Edits to a nanobody against a 2OG-Fe dioxygenase family protein

The target was a 2OG-Fe dioxygenase family protein from Pseudomonadota; the sequence used may be one domain of it.

Target sequence: MTLSSLLPPLTPARELVQSLQDDGFAVVSAQDVAQIAHVDLNQLLNLTQFWEGLPRDPYLKDGGRYRFRRHSSFEVKGQSLAKVPHRAHWQSVDYNALHGGIERWFEPSQAELTSNPTWHALLLGLTHILDGVKQVNTWFIEAHQFRIDTTDGIGRPTPEGAHRDGVDFVAVFLINRVDVKGGETRIFSATGSTGLRFTLTEPWSLLLMNDEKMIHESTPIQPLGQYGYRDTLVLTFRSNGFQDSPNSSQQ

Starting nanobody, numbered sequentially along the chain: QVQLQESGGGLVQAGGSLRLSCTASGRTFSKRAVGWFRQAPGKEREFVATVSSDGSSTDYADSVKGRFTISRDNAKNTVYLQMNSLKPEDTAVYYCAATARGSWGGAGAFFYWGQGTQVTVSS

The two are predicted to dock like this:
């Protein structure tokens, strides 16, 4: 079948809770992301500067040199957001066949980003939406800044393939696309054969997913010329605490 | 969850008529645009018709304009495709599809699909 449009199916801000409940996902324009956060779009765009200088991912097991990232963790209780002490990122092999089962210590997000009022407003705005879906008042948030580039002639946003993250919700923002083709988003129902594909192209547009209901991936990128990159922000939300290694109880 | 079931397909002579039905499970059917698509053997699936969630807007492929009419009855969770003046080239499997909730602006992504119903137009 040939669909003539690869544009995302946009959901207005006022319908996000219902779309997450009914379909398991929603795609949100950058303007509506700003509305959710109660900020001007230019305030979000000013955060884009913090994707420059991301350090190389030292754990990438496929031998690639295309991934750069920073990590930070937060706790929201009611309307209160706190950055927690820096911690490892951990996933079981059930959720990440490539990198699961190890603790990965990434460089922290820069303090200028994580202390920024616009950053705080974004995270609080998103948890307010998610409170409407799950009826909780506490969220444990992992934030991942990514750059995927084409140094190797190809870059893989999801080298583990189509997956779930083992969390309650995932938010994926497009931050920037420079001189690349590909990076198509593909989402699938976890329990059925339904699926959708589209490309996020608007800076600060958002894919929001219920991780229990949806499997997701992004296709590889290739350069349009000599070099290009794709920047994203990935937030994961759990109501039951952070994901920890079985061995982390010794810390 | 939305599950879609087509019915009303069959064999008909050229110049004849058929009415397809698409019945949906779930409470949110009235919040979704619905479309009909078709796929002939050896060809790609093609768009036939759409109707907005409240029934106020419709659109049609050029090849079926004036012959086919899409309508919906939200009380019965059903969308219809009335096909008149059928031609042998209308022979295909016809699929009903619905958008994700909250889609608007005409860029609807049809996320839910039925299993299809065969329409065969004999000359």
């Amino acid at each position: 079948m040939t669909l003539s449009s690869l544009l995302p199916p946009l959901t207005p801000a006022r319908e996000l809770v219902q779309s997450l409940q009914d379909d398991g996902f929603a795609v949100v324009s950058a303007q509506d992301v700003a509305q959710i956060a109660h900020v001007d779009l230019n305030q979000l765009l000013n955060l884009t500067q913090f994707w420059e200088g991301l350090p190389r991912d030292p754990y990438l097991k496929d031998g690639g040199r295309y991934r750069f990232r920073r990590h930070s963790s937060f706790e929201v209780k009611g309307q209160s957001l706190a950055k927690v002490p820096h911690r490892a990122h951990w996933q079981s092999v059930d959720y990440n066949a490539l990198h699961g089962g190890i603790e990965r210590w990434f460089e922290p997000s820069q303090a200028e980003l994580t202390s920024n009022p616009t950053w705080h407003a974004l995270l609080l705005g998103l948890t307010h939406i998610l409170d409407g879906v799950k009826q909780v008042n506490t969220w444990f948030i992992e934030a991942h800044q990514f750059r995927i580039d084409t140094t190797d002639g190809i870059g893989r946003p999801t080298p583990e393939g189509a997956h779930r993250d083992g969390v309650d919700f995932v938010a994926v923002f497009l931050i920037n696309r420079v001189d690349v083709k590909g990076g198509e988003t593909r989402i699938f129902s976890a329990t059925g054969s339904t699926g959708l594909r589209f490309t996020l192209t608007e800076p600060w547009s958002l894919l929001l997913m219920n991780d229990e209901k949806m499997i997701h991936e992004s296709t590889p990128i290739q350069p349009l010329g000599q070099y290009g990159y794709r920047d994203t922000l990935v937030l994961t939300f759990r109501s039951n605490g952070f994901q920890d290694s079985p061995n982390s109880s010794q810390q | 969850q939305v599950q879609l079931q087509e019915s009303g397909g069959g064999l008909v002579q050229a110049g004849g008529s058929l009415r397809l039905s698409c019945t949906a499970s779930g409470r949110t059917f009235s919040k979704r645009a619905v479309g009909w698509f078709r796929q002939a053997p050896g060809k790609e699936r093609e768009f036939v018709a759409t109707v907005s969630s409240d029934g106020s807007s419709t659109d049609y492929a050029d090849s079926v304009k004036g012959r086919f009419t899409i309508s919906r009855d939200n009380a019965k969770n059903t969308v219809y495709l009335q096909m008149n003046s059928l031609k042998p080239e209308d022979t295909a499997v016809y699929y009903c599809a619905a958008t994700a909730r909250g889609s608007w602006g005409g860029a609807g992504a049809f996320f839910y699909w039925g299993q299809g119903t065969q329409v065969t137009v004999s000359s």

All structures and binding outcomes below were computed, not measured.

The first design carried G102K and Y112F, both in CDR3. In the starting nanobody, Gly102 made only light contact with the target's Leu10 and Thr11, while Tyr112 hydrogen-bonded to the target's Asp23. Predicted affinity of the binder for the target, with the starting nanobody as reference, decreased sharply, so the starting nanobody remained the incumbent. The model gave no reliable placement for either new side chain. Phenylalanine lacks tyrosine's hydroxyl, so a lost hydrogen bond to Asp23 may have contributed, but the two edits were not separated.

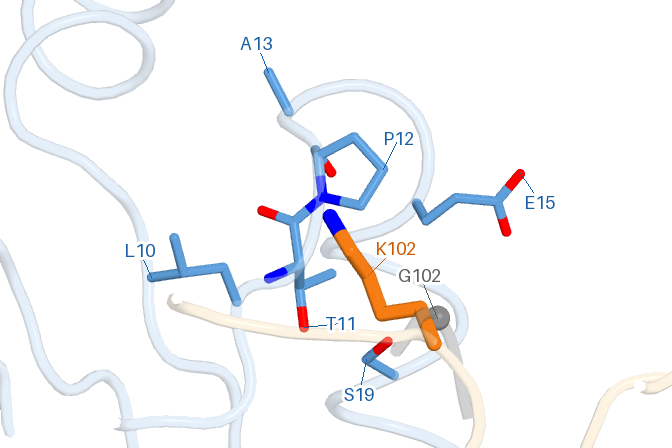
G102K, with the variant laid onto the earlier design's pose; the old side chain is gray, the new one orange, and target residues including Leu10 and Thr11 are blue. Throughout, dashed lines are the polar contacts of just the one model drawn; the description keeps to bonds found in a majority of the models.

The next design combined T28V and R32N in CDR1 with F111L and Y112K in CDR3. Thr28 packed against the target's Asp22, and Arg32 formed a salt bridge with Asp23. Phe111 lay against Phe25, Thr194, Gly195, Leu196 and Met214 of the target, and Tyr112 held its hydrogen bond to Asp23. Adding the four edits was predicted to make binding much weaker, and the incumbent stayed. None of the new contacts could be modelled with confidence. R32N removed a positive charge that had faced Asp23, which is one plausible cost, though the group as a whole gives no way to apportion the blame.

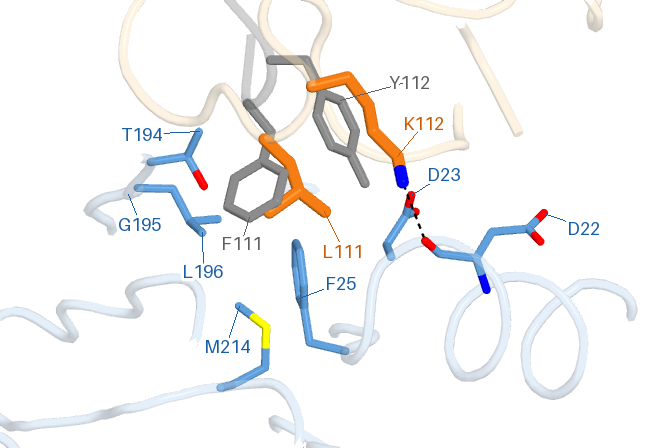
F111L and Y112K, drawn with target residues including Asp23, Phe25, Thr194 and Leu196.

R32K was then tried alone, again at the CDR1 position where arginine bridged to the target's Asp23. There was reason to expect, from the computation, that this edit made binding weaker, and arginine was kept. The pose of Lys32 was too uncertain to read. Since lysine is also positively charged, charge alone probably does not account for arginine's value here; arginine's larger charged group, with more hydrogen-bonding capacity, may matter.

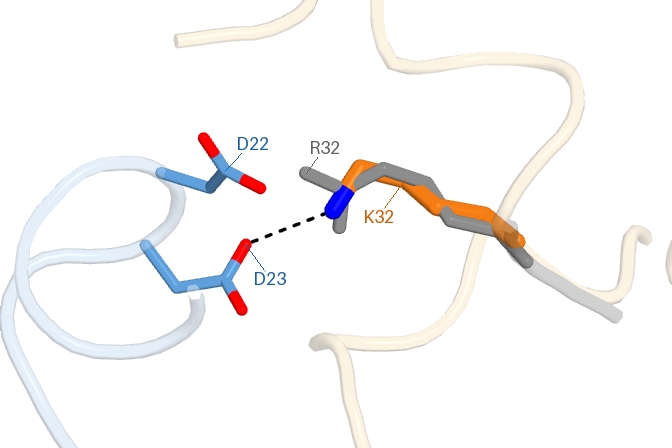
R32K beside the target's Asp22 and Asp23.

W104T replaced a large aromatic residue in CDR3. Trp104 had no steady contact with the target. Scored W104T. Predicted verdict: gain. This design became the incumbent, carrying Thr104 forward. The new threonine formed a backbone-to-backbone hydrogen bond with the target's Leu10, and its side chain added another to the Leu10 backbone. A small polar residue seems to suit this stretch better than a bulky ring that found nothing to hold.

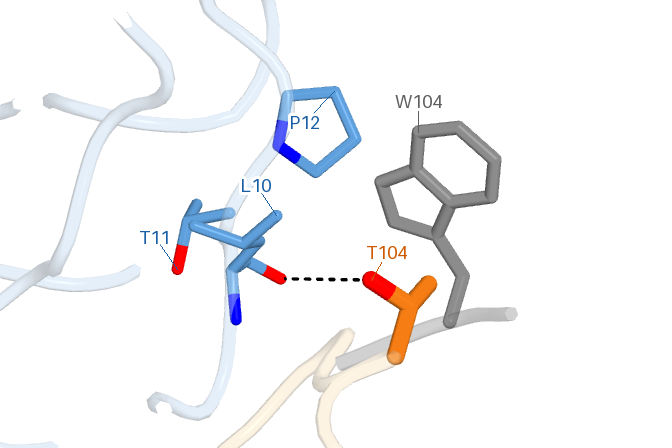
W104T, drawn with the target's Leu10, Thr11 and Pro12.

Two further CDR3 edits, S103F and A109W, were made together. Ser103 brushed the target's Pro9 and Leu10, and Ala109 packed against Pro9. The double variant looked, by prediction, like a much worse binder than the incumbent, which was retained. Neither aromatic side chain could be placed with confidence. Both edits added considerable bulk where small residues had sat close to the target, so crowding is a reasonable suspicion, at one position or both.

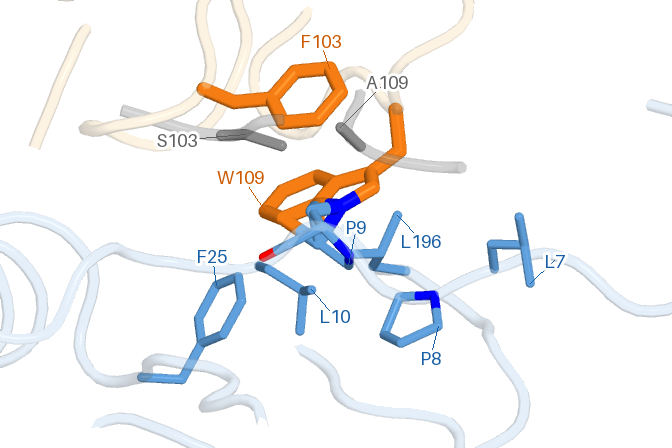
S103F and A109W, drawn with target residues including Pro8, Pro9 and Leu10.

R101D and T104N came next, also in CDR3. Arg101 made salt bridges to the target's Glu15 and Asp22, packed against Gln18 and Asp22, and gave a backbone hydrogen bond to Asp23. Thr104 held the two hydrogen bonds to Leu10 described above. Predicted affinity, relative to the incumbent, fell by a large margin, and both original residues stayed. No dependable contacts were available for the new pair. Aspartate would bring a negative charge towards an already acidic patch of the target, so repulsion is a likely part of the loss; the share due to T104N is unknown.

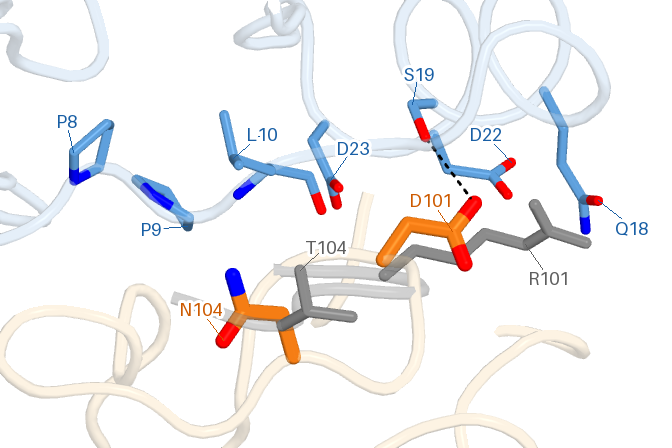
R101D and T104N, drawn with target residues including Leu10, Gln18, Asp22 and Asp23.

The following design paired G105N with F111H in CDR3. Gly105 lightly touched the target's Pro8 and Leu10, while Phe111 still covered Phe25, Thr194, Gly195, Leu196 and Met214. Adding both edits was predicted to make binding much weaker, leaving the incumbent in place. The model did not settle on a trustworthy position for either residue. Histidine is more polar than phenylalanine and may suit the largely nonpolar surface around Phe25 and Leu196 less well, but G105N could also have done harm.

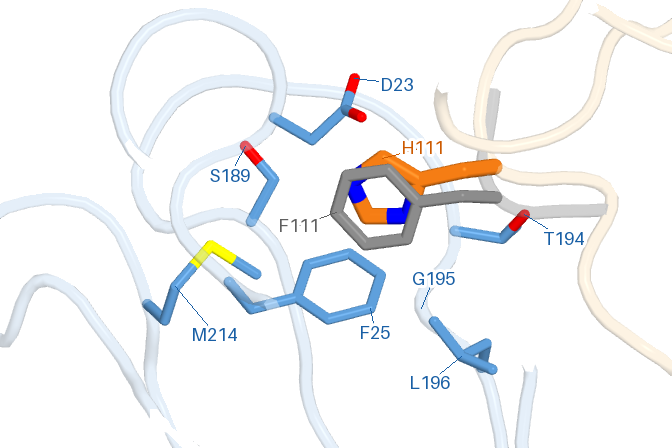
F111H, drawn with target residues including Phe25, Thr194, Leu196 and Met214.

A100P and S103A were then introduced together in CDR3. Ala100 packed against the target's Phe25, and Ser103 made slight contact with Pro9 and Leu10. There was reason to expect, on the computed evidence, that the pair made binding stronger, and both edits were carried forward in a new incumbent. Pro100 kept Phe25 and also reached Pro9, while Ala103 now packed against Pro9. The added nonpolar contact around that proline probably helped, although the two edits were not tested apart.

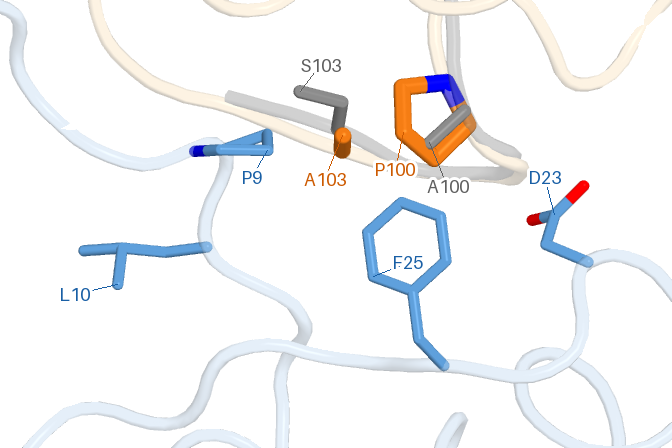
A100P and S103A, drawn with the target's Pro9, Leu10, Asp23 and Phe25.

G106R and Y112N, both in CDR3, formed the next design. Gly106 sat lightly against the target's Leu7 and Pro8. Tyr112 packed against Asp23 as well as hydrogen-bonding to it. Scored G106R with Y112N. Predicted verdict: loss. The incumbent stood. Despite its length, Arg106 made only slight contact with Leu7, and Asn112 lost both interactions with Asp23, grazing Thr194 instead. The shorter asparagine probably could not replace what tyrosine offered, though the effect of G106R was not isolated.

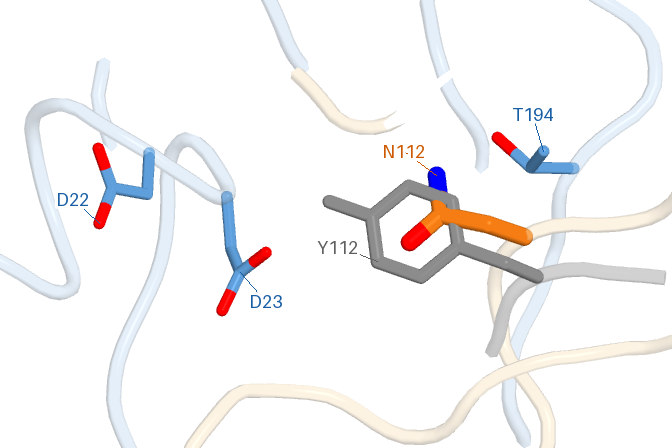
Y112N, drawn with the target's Asp22, Asp23 and Thr194.

T28R in CDR1 was combined with A109F in CDR3. In the incumbent, Thr28 only grazed the target's Asp22, and Ala109 packed against Pro9. The double variant looked, in the prediction, like a far worse binder than the incumbent, and neither edit was kept. This was in spite of apparent gains: Arg28 formed a salt bridge with Asp22, and Phe109 spread over Leu7, Pro8 and Pro9. Pro100, however, lost its packing on Pro9. The larger ring at 109 may have displaced that contact, but the contacts do not fully explain so large a drop.

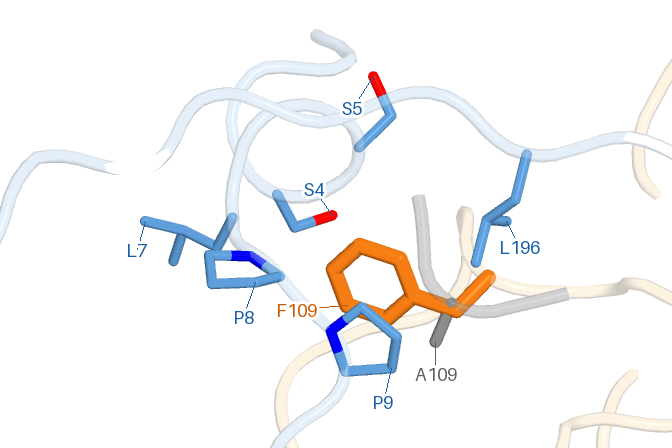
A109F, drawn with target residues including Leu7, Pro8 and Pro9.

The CDR1 pair T28I and R32K followed. Thr28 still made only light contact with the target's Asp22, and Arg32 still bridged to Asp23. Predicted affinity, with the incumbent as reference, decreased, so threonine and arginine remained. Ile28 packed against Asp22, and Lys32 preserved the salt bridge to Asp23. The listed contacts therefore do not explain the loss. It does agree with the earlier result for R32K alone, which again suggests that a lysine salt bridge is not a full substitute for arginine's.

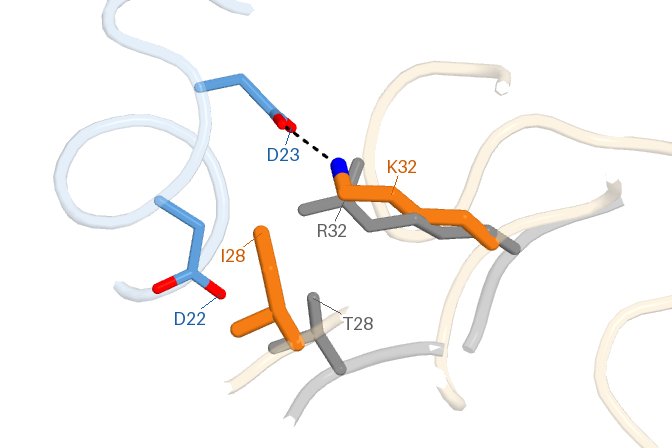
T28I and R32K beside the target's Asp22 and Asp23.

Four CDR3 edits were then made at once: R101Y, A107S, A109G and F111L. Arg101 had salt bridges to the target's Glu15 and Asp22, packing on Gln18 and a backbone hydrogen bond to Asp23. Ala107 had no steady contact, Ala109 packed against Pro9, and Phe111 covered Phe25, Thr194, Gly195, Leu196 and Met214. Adding this set was predicted to make binding tighter, and all four edits entered the new incumbent. Tyr101 kept the backbone bond to Asp23, hydrogen-bonded to Glu15, and packed on Glu15, Gln18 and Ser19. Ser107 hydrogen-bonded to the backbone of Leu7 through both its side chain and its own backbone, and Gly108 gained a backbone-to-backbone bond with Leu7. Gly109 only skimmed Pro9 and Leu196. Leu111 gave up Met214 but added Asp23, and Tyr112 now also packed on Thr194. The extra hydrogen bonding to Leu7 may have outweighed the lost salt bridges; which edit mattered most is unresolved.

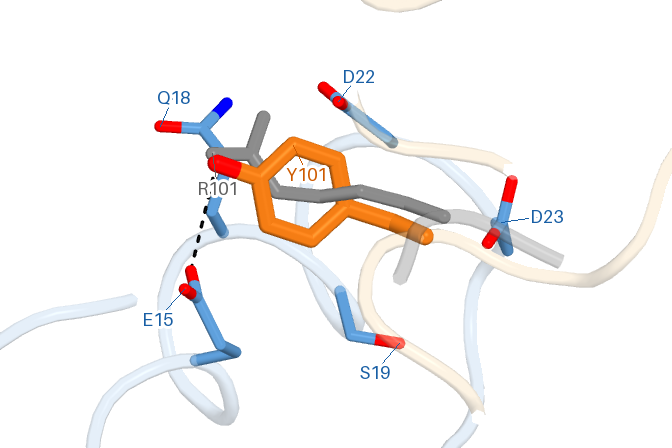
R101Y, drawn with the target's Glu15, Gln18, Ser19, Asp22 and Asp23.

G109Y and L111T revisited two of those CDR3 positions. Gly109 barely met the target's Pro9 and Leu196, while Leu111 packed on Asp23, Phe25, Thr194, Gly195 and Leu196. There was reason to expect, from the prediction, that the pair made binding much weaker, and the incumbent was unchanged. Neither new residue had a contact pattern that could be trusted. Threonine is smaller and more polar than leucine, while tyrosine is far larger than glycine, so lost nonpolar cover and crowding are both possible causes.

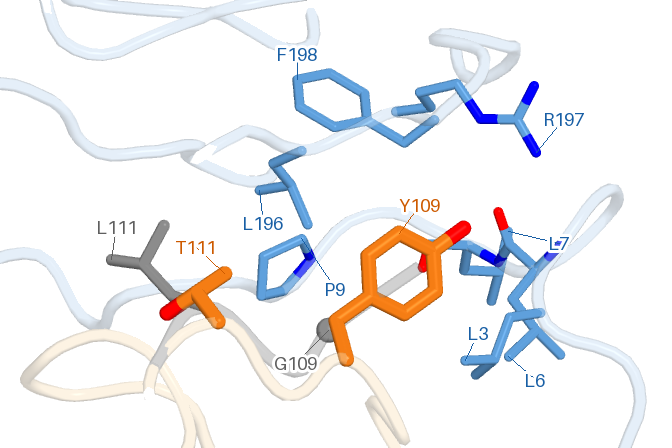
G109Y and L111T, drawn with target residues including Leu7, Pro9 and Leu196.

G105P and G106S altered neighboring glycines in CDR3. Gly105 lay lightly against the target's Pro8, Pro9 and Leu10, and Gly106 against Leu7 and Pro8. Scored G105P with G106S. Predicted verdict: gain. Both edits were carried into a new incumbent. Pro105 had no steady contact, but the side chain of Ser106 hydrogen-bonded to the backbones of Leu7 and Pro8 and packed on Leu7. Thr104 had its side-chain bond to the Leu10 backbone, recorded as a gain here, while Tyr101 lost its hydrogen bond to Glu15. The serine hydroxyl offers a plausible reason for the improvement, though proline's contribution cannot be excluded.

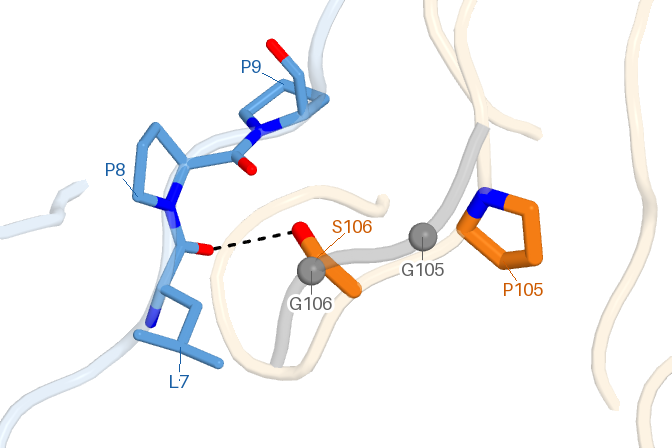
G105P and G106S, drawn with the target's Leu7, Pro8 and Pro9.

S107D was tested alone in CDR3, where the side chain of Ser107 hydrogen-bonded to the backbone of the target's Leu7. The variant looked, by computation, like a worse binder than the incumbent, and serine stayed. Asp107 kept that hydrogen bond and even packed on Leu6, so the contacts themselves do not show a loss. One possibility is that placing a negative charge beside nonpolar leucines carried a cost that serine avoided.

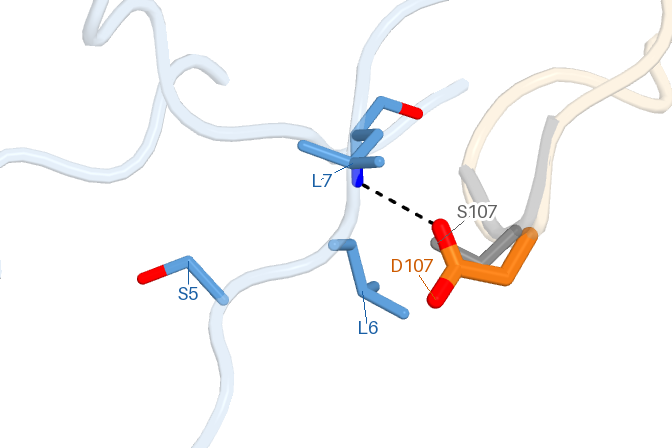
S107D, drawn with the target's Ser5, Leu6 and Leu7.

P100N, another single CDR3 edit, replaced the proline that packed on the target's Pro9 and Phe25. Predicted affinity, relative to the incumbent, dropped by a large margin, and proline was retained. Asn100 still packed on Phe25, and its side chain hydrogen-bonded to Thr11 and to the Pro9 backbone. Elsewhere, the binder's framework residue Phe37 packed on Leu3, and Tyr101 gained a backbone bond to Thr11. But Thr104 lost both hydrogen bonds to Leu10, and Ser106 lost its bond to the Leu7 backbone. The new polar contacts apparently did not repay those losses.

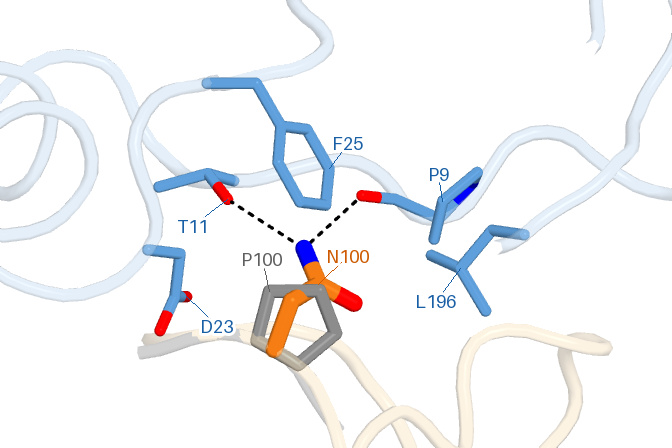
P100N, drawn with the target's Pro9, Thr11, Asp23, Phe25 and Leu196.

The overall best was therefore the design with A100P, R101Y, S103A, W104T, G105P, G106S, A107S, A109G and F111L. Its predicted binding was far stronger than that of the starting nanobody.

Best design: QVQLQESGGGLVQAGGSLRLSCTASGRTFSKRAVGWFRQAPGKEREFVATVSSDGSSTDYADSVKGRFTISRDNAKNTVYLQMNSLKPEDTAVYYCAATPYGATPSSGGFLYWGQGTQVTVSS

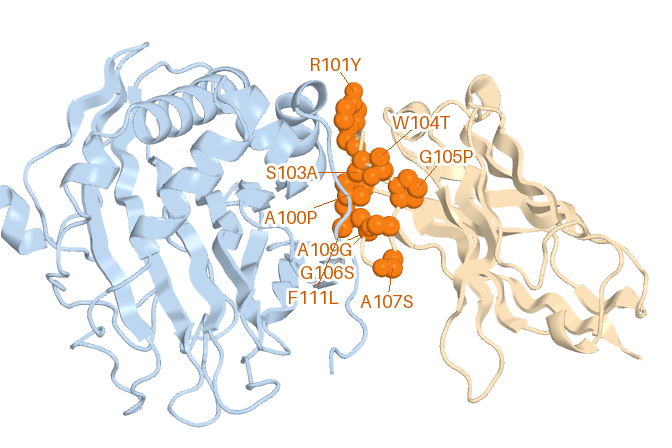
The whole complex, with the target in pale blue, the binder in pale orange, and the side chains that differ from the start shown as orange spheres.

For this target, the predictions favor a CDR3 that lies along the loop from Leu7 to Leu10 and meets it with small or compact side chains and many hydrogen bonds to its backbone. Thr104 was preferred to tryptophan in a direct comparison, and Ser107 to aspartate. Ser106 also looks useful, but it arrived together with Pro105. Proline at 100 was strongly preferred to asparagine, which supports a compact nonpolar residue against Pro9 and Phe25. Ala103 fits the same pattern, though its effect was never isolated.

Around the acidic stretch from Glu15 to Asp23, the predictions favor arginine at 32, with lysine a poorer stand-in even when it keeps the salt bridge. Tyrosine at 112 is supported by its contacts with Asp23 and by losses in every group that replaced it. At 101, both arginine and tyrosine appeared in incumbents, whereas aspartate appeared only in a much weaker pair. At 111, a large nonpolar side chain seems suitable against Phe25 and Leu196: phenylalanine and leucine both served, although leucine also appeared in one failed group, and the designs with histidine or threonine fell well short.

The predictions advise against large aromatics at 109, where tryptophan, phenylalanine and tyrosine each appeared in much weaker designs, always beside another edit. They also caution against judging an edit by one new contact, since several designs gained a salt bridge, packing or hydrogen bonds and were still predicted to bind less well.